Q: A lone tryptophan near the end of the chain marks the site on this target, a DUF5615 domain-containing protein from Halobacteria.

The target sequence: MEYRVLVDENTSPRVAETLRGKGITAEHVHGVLSQGADDDSIATFARTNGYVVLTHDADFLDMEVRDDVPVFYYADDTMDTYAIADRVAAVIELVPDPTDLPPVVNVNEWE

The starting nanobody: EVQLVESGGGLVQPGGSLRLSCAASGFTVSKYFMSWVRQAPGKGLEWIGVIAKSGNTLYNPSLKSLVTISRDNSKNTLYLQMNSLRAEDTATYYCARDDGTLFIGSISYLDIWGQGTTVTVSS

How do they meet?

A: Every structure and binding effect here is a model's prediction, not an experimental finding. Numbering is sequential, not by antibody convention; three-letter names denote target residues, and spelled-out names the binder's. CDR1 and CDR2 gather around the target's Leu94, the framework meets Trp110, and CDR3 reaches the strand from Val104 to Asn106.

Q: Do phenylalanine 33 to tyrosine and serine 106 to aspartate hurt or help? The phenylalanine touches Leu94, Val95 and Pro102; the serine has no steady partner.

A: They hurt predicted binding. Tyrosine keeps only Val95, perhaps because its hydroxyl suits that nonpolar patch poorly, though aspartate may share the blame.

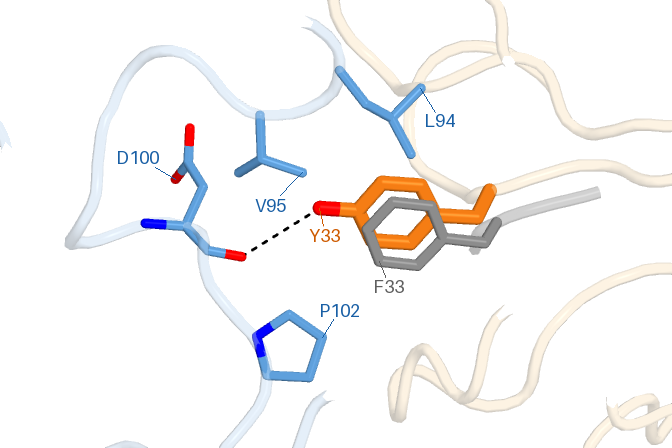
Phenylalanine 33 (gray) to tyrosine (orange), with the target's Leu94, Val95 and Pro102 (blue). In every panel, a dashed line is a polar contact in that particular model; the text counts only contacts that most of the models share.

Q: Are leucine 58 to alanine, isoleucine 104 to leucine and isoleucine 107 to tyrosine likely to strengthen binding? The first touches Ala90 and Leu94, the second Trp110, the third nothing steadily.

A: No, they are predicted to be neutral. Leucine 104 adds Arg87, Ala90 and Val91, and tyrosine reaches Glu111, but alanine only grazes Leu94. Gains and losses may cancel.

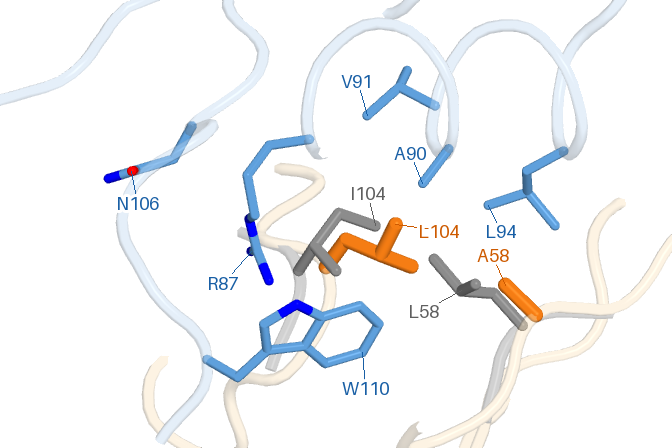
Isoleucine 104 to leucine and leucine 58 to alanine, near Ala90, Val91 and Leu94.

Q: Do alanine 52 to tryptophan, asparagine 56 to leucine and isoleucine 104 to leucine strengthen or weaken the complex? The first two touch Leu94, the asparagine also hydrogen-bonds to Glu93's backbone, and the isoleucine meets Trp110.

A: They weaken the modelled complex. New contacts with Val95, Pro96 and Asp100 apparently fail to repay losing the Glu93 bond and position 104's hold on Trp110.

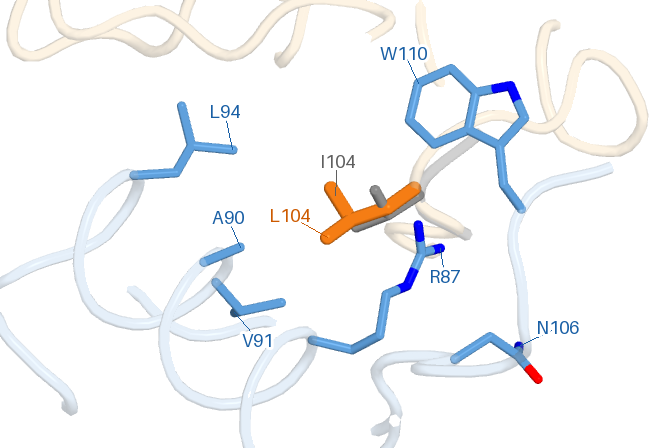
Isoleucine 104 to leucine, near Arg87 and Trp110.

Q: Do glycine 100 to glutamate, phenylalanine 103 to tyrosine and isoleucine 104 to leucine hurt or help? Glycine grazes Pro102 and Pro103, phenylalanine touches Asn106 and Asn108, and isoleucine touches Trp110.

A: They help predicted binding, making this the best design so far. Leucine lies against Pro102, Val105 and Trp110, and its backbone hydrogen-bonds to those of Val104 and Asn106. That strand pairing may explain the gain, but no single substitution can claim it.

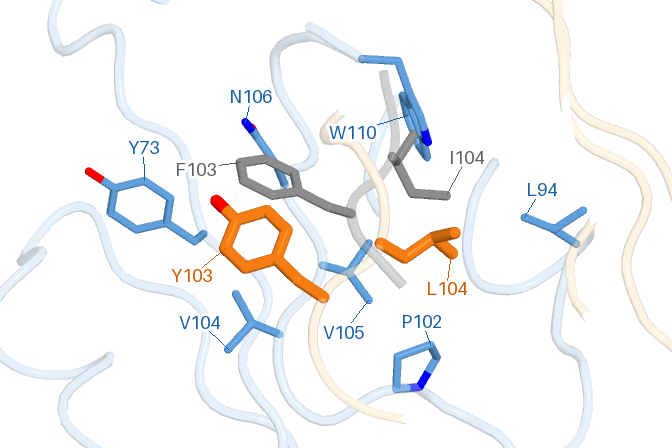
Isoleucine 104 to leucine and phenylalanine 103 to tyrosine along Val104 to Asn106, the old binder overlaid on the new pose.

Q: From there, are tyrosine 103 to arginine and serine 108 to glycine likely to strengthen binding? Tyrosine touches Val104 and Asn106; serine brushes Glu111.

A: No, predicted binding weakens. Arginine keeps only Asn106, and the binder shifts, probably paying for leucine 104's lost hold on Pro102, Val104 and Val105.

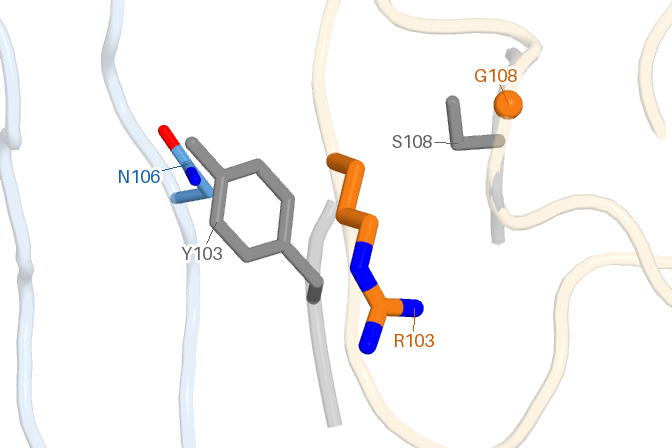
Tyrosine 103 to arginine and serine 108 to glycine, with Asn106, overlaid in the new pose.

Q: Do phenylalanine 33 to tyrosine, asparagine 56 to tryptophan and glycine 105 to tyrosine strengthen or weaken the complex? Phenylalanine touches Val95 and Pro102, asparagine bonds to Glu93, and glycine to Glu111's backbone.

A: They weaken it greatly in the prediction, and no reliable placement emerges. Large rings may not fit where small residues made hydrogen bonds.

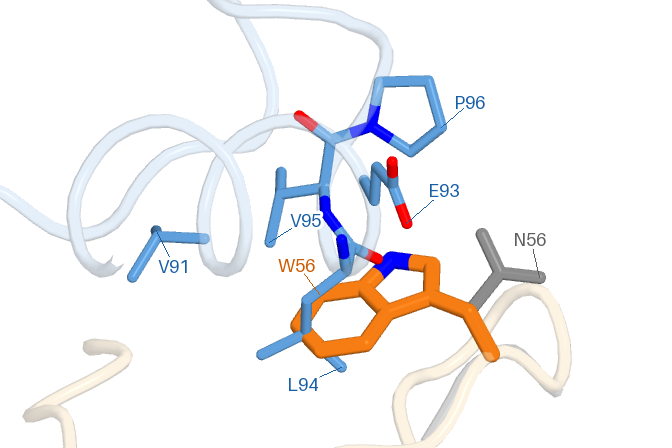
Asparagine 56 to tryptophan near Glu93 and Leu94, overlaid on the earlier pose.

Q: Do tyrosine 103 to phenylalanine, isoleucine 107 to valine and serine 108 to aspartate hurt or help? Tyrosine touches Val104 and Asn106; isoleucine touches Glu111, which serine grazes.

A: They hurt modelled binding. Both Glu111 contacts vanish, and a shift breaks leucine 104's bond to Val104. Repulsion between aspartate and Glu111 may contribute.

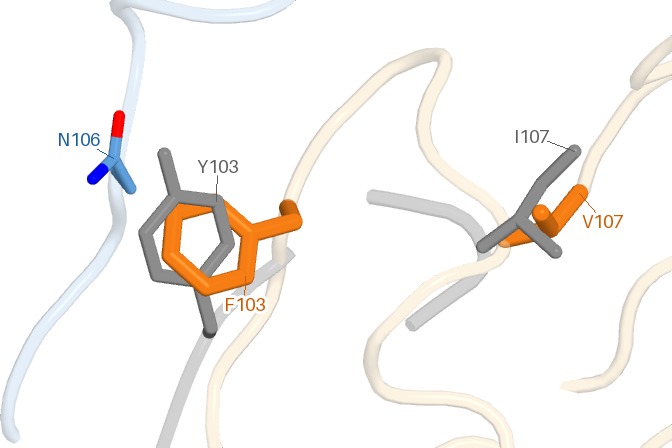
Tyrosine 103 to phenylalanine and isoleucine 107 to valine, with Asn106, overlaid in the new pose.

Q: Are leucine 58 to valine and tyrosine 103 to valine likely to strengthen binding? Leucine touches Leu94 and Trp110, tyrosine Val104 and Asn106.

A: No, predicted binding falls sharply. The binder moves, valine 58 trades Trp110 for Ala90, and the backbone bonds to Val104 disappear. Lost strand pairing is a plausible cause.

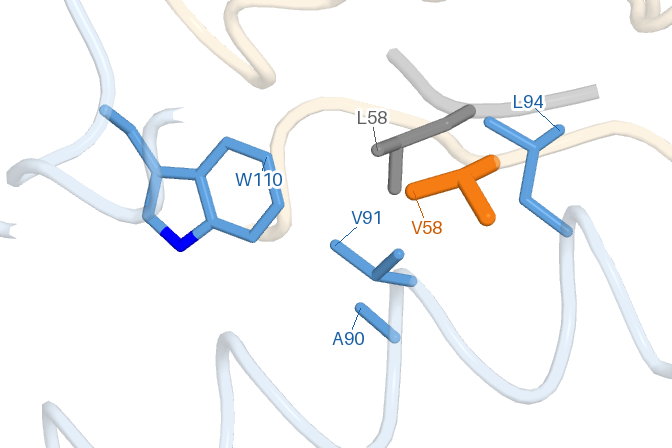
Leucine 58 to valine, near Ala90, Leu94 and Trp110.

Q: Do phenylalanine 33 to leucine, aspartate 98 to valine and leucine 102 to phenylalanine strengthen or weaken the complex? The first touches Val95 and Pro102, the second nothing steadily, and the third bonds to Val104's backbone.

A: They strengthen the modelled complex and are carried forward. In a shifted pose, phenylalanine 102 covers Leu94, Pro102 and Val105 and pairs with Val104 and Asn106, while glutamate 100 also pairs with Val104. The ring plausibly anchors the loop, with the smaller leucine 33 leaving it room.

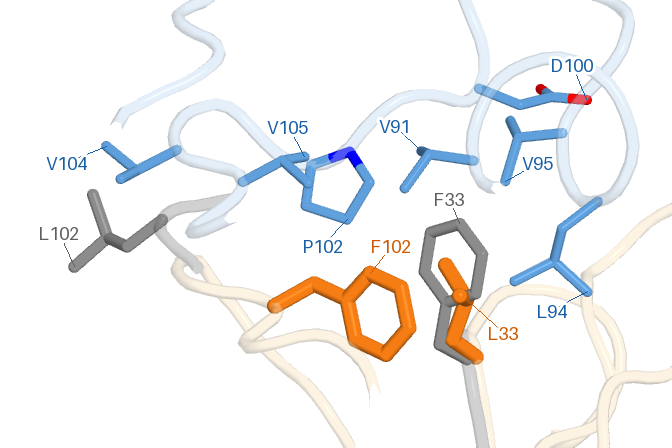
Leucine 102 to phenylalanine and phenylalanine 33 to leucine near Leu94, Pro102 and Val105, overlaid in the new pose.

Q: Do leucine 104 to tryptophan and glycine 105 to tyrosine hurt or help? Leucine now touches Arg87 and Val91 and pairs with Asn106; glycine brushes Trp110.

A: They hurt predicted binding badly. Tyrosine gains a firmer Trp110 contact, but tryptophan rests on Arg87 and Ala90, losing Val91 and Asn106. It may be too bulky for leucine's place.

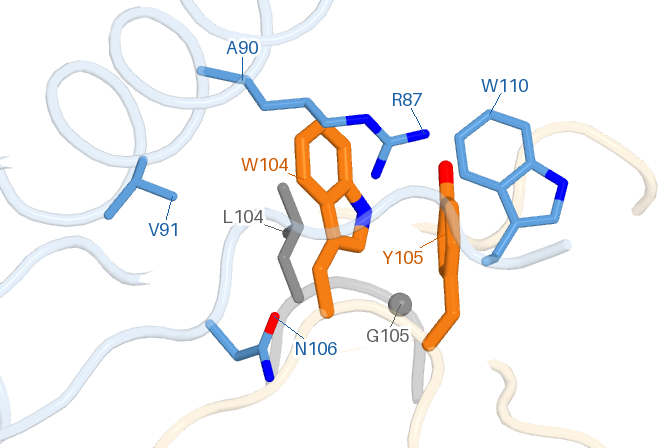
Leucine 104 to tryptophan and glycine 105 to tyrosine, near Arg87, Val91 and Trp110.

Q: Are phenylalanine 102 to threonine and tyrosine 103 to isoleucine likely to strengthen binding? Phenylalanine covers Leu94, Pro102 and Val105; tyrosine touches Asn106 and Asn108.

A: No, the prediction is far worse, with no dependable binding arrangement. Threonine is probably too small and polar for that patch, though isoleucine could also matter.

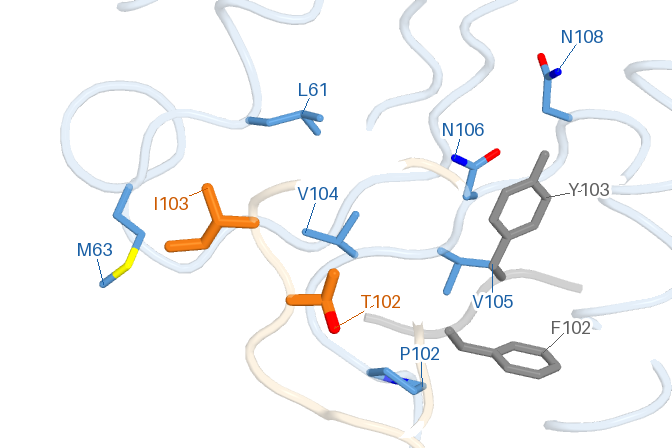
Phenylalanine 102 to threonine and tyrosine 103 to isoleucine near Pro102, Val105 and Asn106, overlaid on the earlier pose.

Q: Do tyrosine 103 to asparagine, leucine 104 to glutamate and glycine 105 to phenylalanine strengthen or weaken the complex? Tyrosine touches Asn106 and Asn108, leucine Arg87 and Val91, and glycine skims Trp110.

A: They are predicted to weaken it greatly, leaving the binder's position uncertain. Placing a charge against nonpolar Val91 is one possible cost.

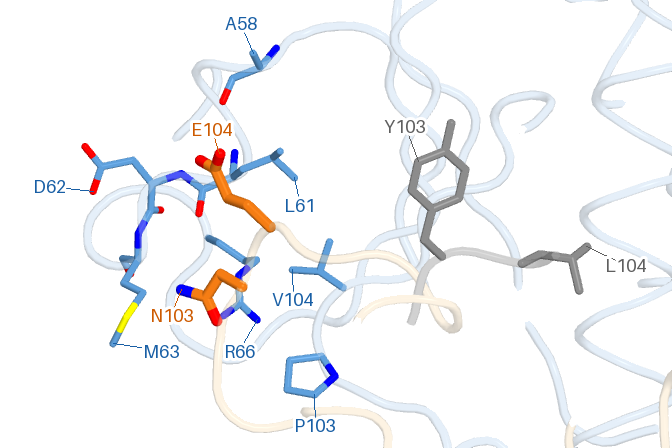
Leucine 104 to glutamate and tyrosine 103 to asparagine, with Leu61, Pro103 and Val104, overlaid on the earlier pose.

Q: Do aspartate 99 to glycine and tyrosine 109 to glycine hurt or help? Aspartate grazes Pro102 and Pro103; tyrosine has no lasting contact.

A: They help predicted binding, and both stay. The contacts do not explain it: none is gained, and tyrosine 103 loses Asn108.

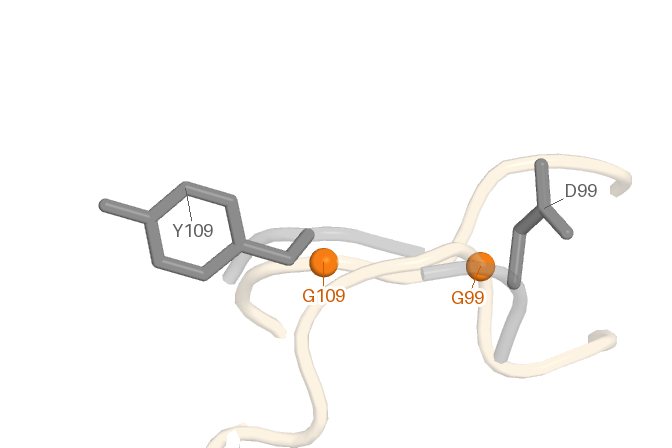
Aspartate 99 to glycine and tyrosine 109 to glycine, with no target residue near enough to draw.

Q: Are tyrosine 103 to glutamine and glycine 105 to tyrosine likely to strengthen binding? Tyrosine touches Asn106; glycine brushes Trp110 and Glu111.

A: No, the prediction hardly changes, so neither is kept. Glutamine hydrogen-bonds to Asn106, perhaps offsetting losses that include leucine 104's backbone bond there.

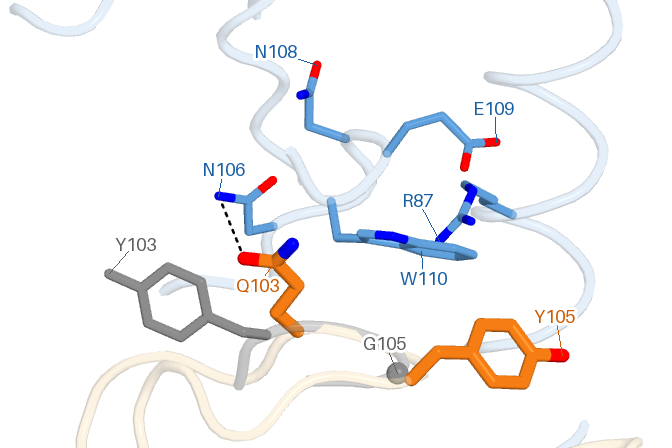
Tyrosine 103 to glutamine and glycine 105 to tyrosine, near Arg87, Asn106 and Trp110.

Q: Do glutamate 100 to aspartate and tyrosine 103 to phenylalanine strengthen or weaken the complex? Glutamate pairs with Val104's backbone; tyrosine touches Asn106.

A: Neither, by prediction, so the best design so far stands. Both contacts survive and aspartate touches Pro103, suggesting that the acid's length and the ring's hydroxyl matter little here.

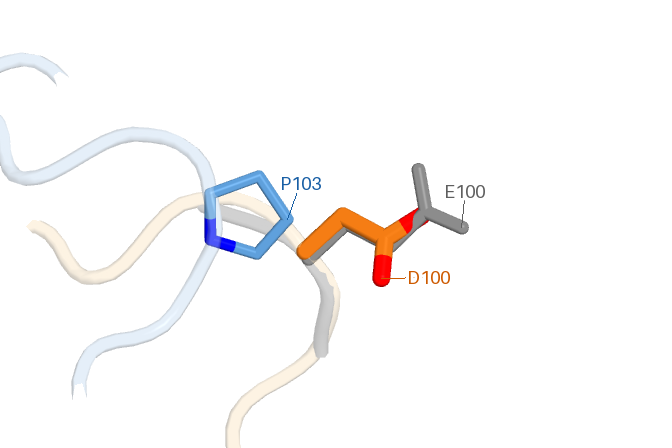
Glutamate 100 to aspartate, beside Pro103.

Q: Do lysine 53 to proline and serine 106 to glycine hurt or help? Lysine rests against Asp100; serine has no regular partner.

A: They help modelled binding and are kept. Proline retains Asp100, glycine grazes Glu111, and leucine 33 gains Leu94. Lysine's original salt bridge to Asp100 is already gone, so dropping the charge may cost little, while proline may stiffen CDR2.

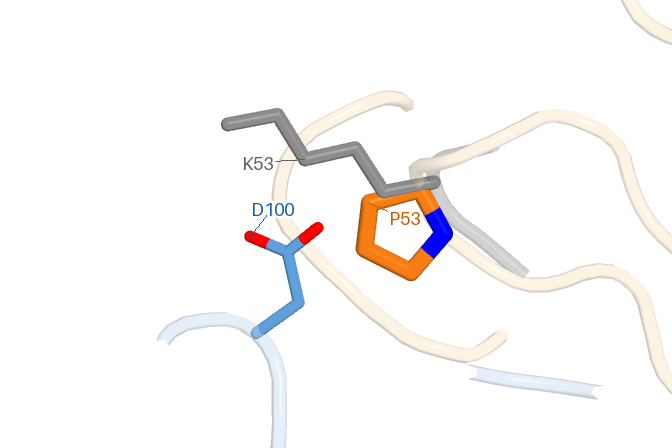
Lysine 53 to proline, beside Asp100.

Q: Are glutamate 100 to valine and isoleucine 107 to tyrosine likely to strengthen binding? Glutamate touches Pro103 and pairs with Val104; isoleucine skims Glu111.

A: No, they are computed as neutral and left out. Valine keeps both contacts, as expected if the backbone does most of the work, and tyrosine's backbone bond to Glu111 brings no evident gain.

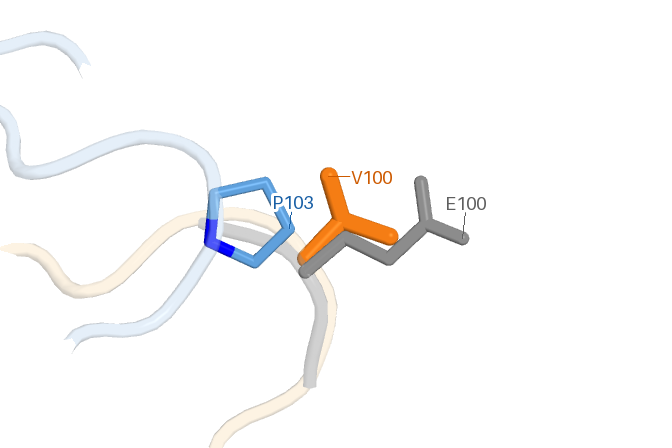
Glutamate 100 to valine, beside Pro103.

Q: Do glutamate 100 to glutamine and leucine 104 to serine strengthen or weaken the complex? Glutamate meets Pro103 and Val104; leucine touches Arg87 and Val91 and pairs with Asn106.

A: They weaken the predicted complex. Glutamine keeps the Val104 bond but loses Pro103, and serine merely grazes Asn106, Glu109 and Trp110. Since position 100 tolerates other changes, losing leucine's nonpolar bulk is the likelier cause.

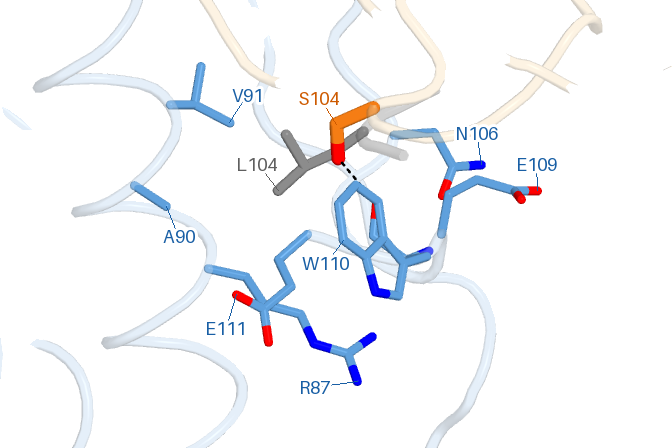
Leucine 104 to serine, near Arg87, Val91 and Asn106.

Q: Which design is best overall?

A: The one completed by lysine 53 to proline and serine 106 to glycine, predicted to bind far better than the start. It also carries leucine 33, valine 98, glycine 99, glutamate 100, phenylalanine 102, tyrosine 103, leucine 104 and glycine 109.

Its sequence: EVQLVESGGGLVQPGGSLRLSCAASGFTVSKYLMSWVRQAPGKGLEWIGVIAPSGNTLYNPSLKSLVTISRDNSKNTLYLQMNSLRAEDTATYYCARVGETFYLGGISGLDIWGQGTTVTVSS

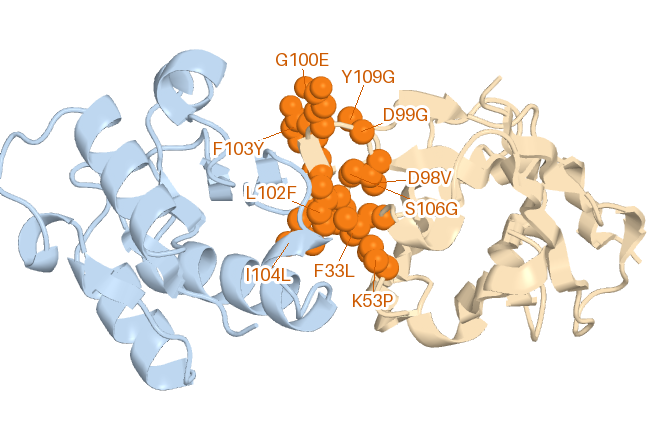
The final complex, target pale blue and binder pale orange, with changed side chains as orange spheres.

Q: What does this target want from a binder?

A: The predictions favor a CDR3 backbone that pairs with the target's Val104 and Asn106 through binder positions 100, 102 and 104. They favor phenylalanine 102 against Leu94, Pro102 and Val105, and a medium nonpolar side chain, leucine 104, against Arg87 and Val91. Leucine 33, valine 50, alanine 52 and leucine 58 surround Leu94, serine 54 and asparagine 56 hydrogen-bond to the target's backbone there, and tryptophan 47 meets Trp110.

Binder position 100 accepts acidic or nonpolar side chains, and in the final pose 103 accepts phenylalanine or glutamine. The predictions argue against threonine at 102, tryptophan, glutamate or serine at 104, and replacing asparagine 56 with a larger hydrophobic residue, though each of these appears only alongside other substitutions.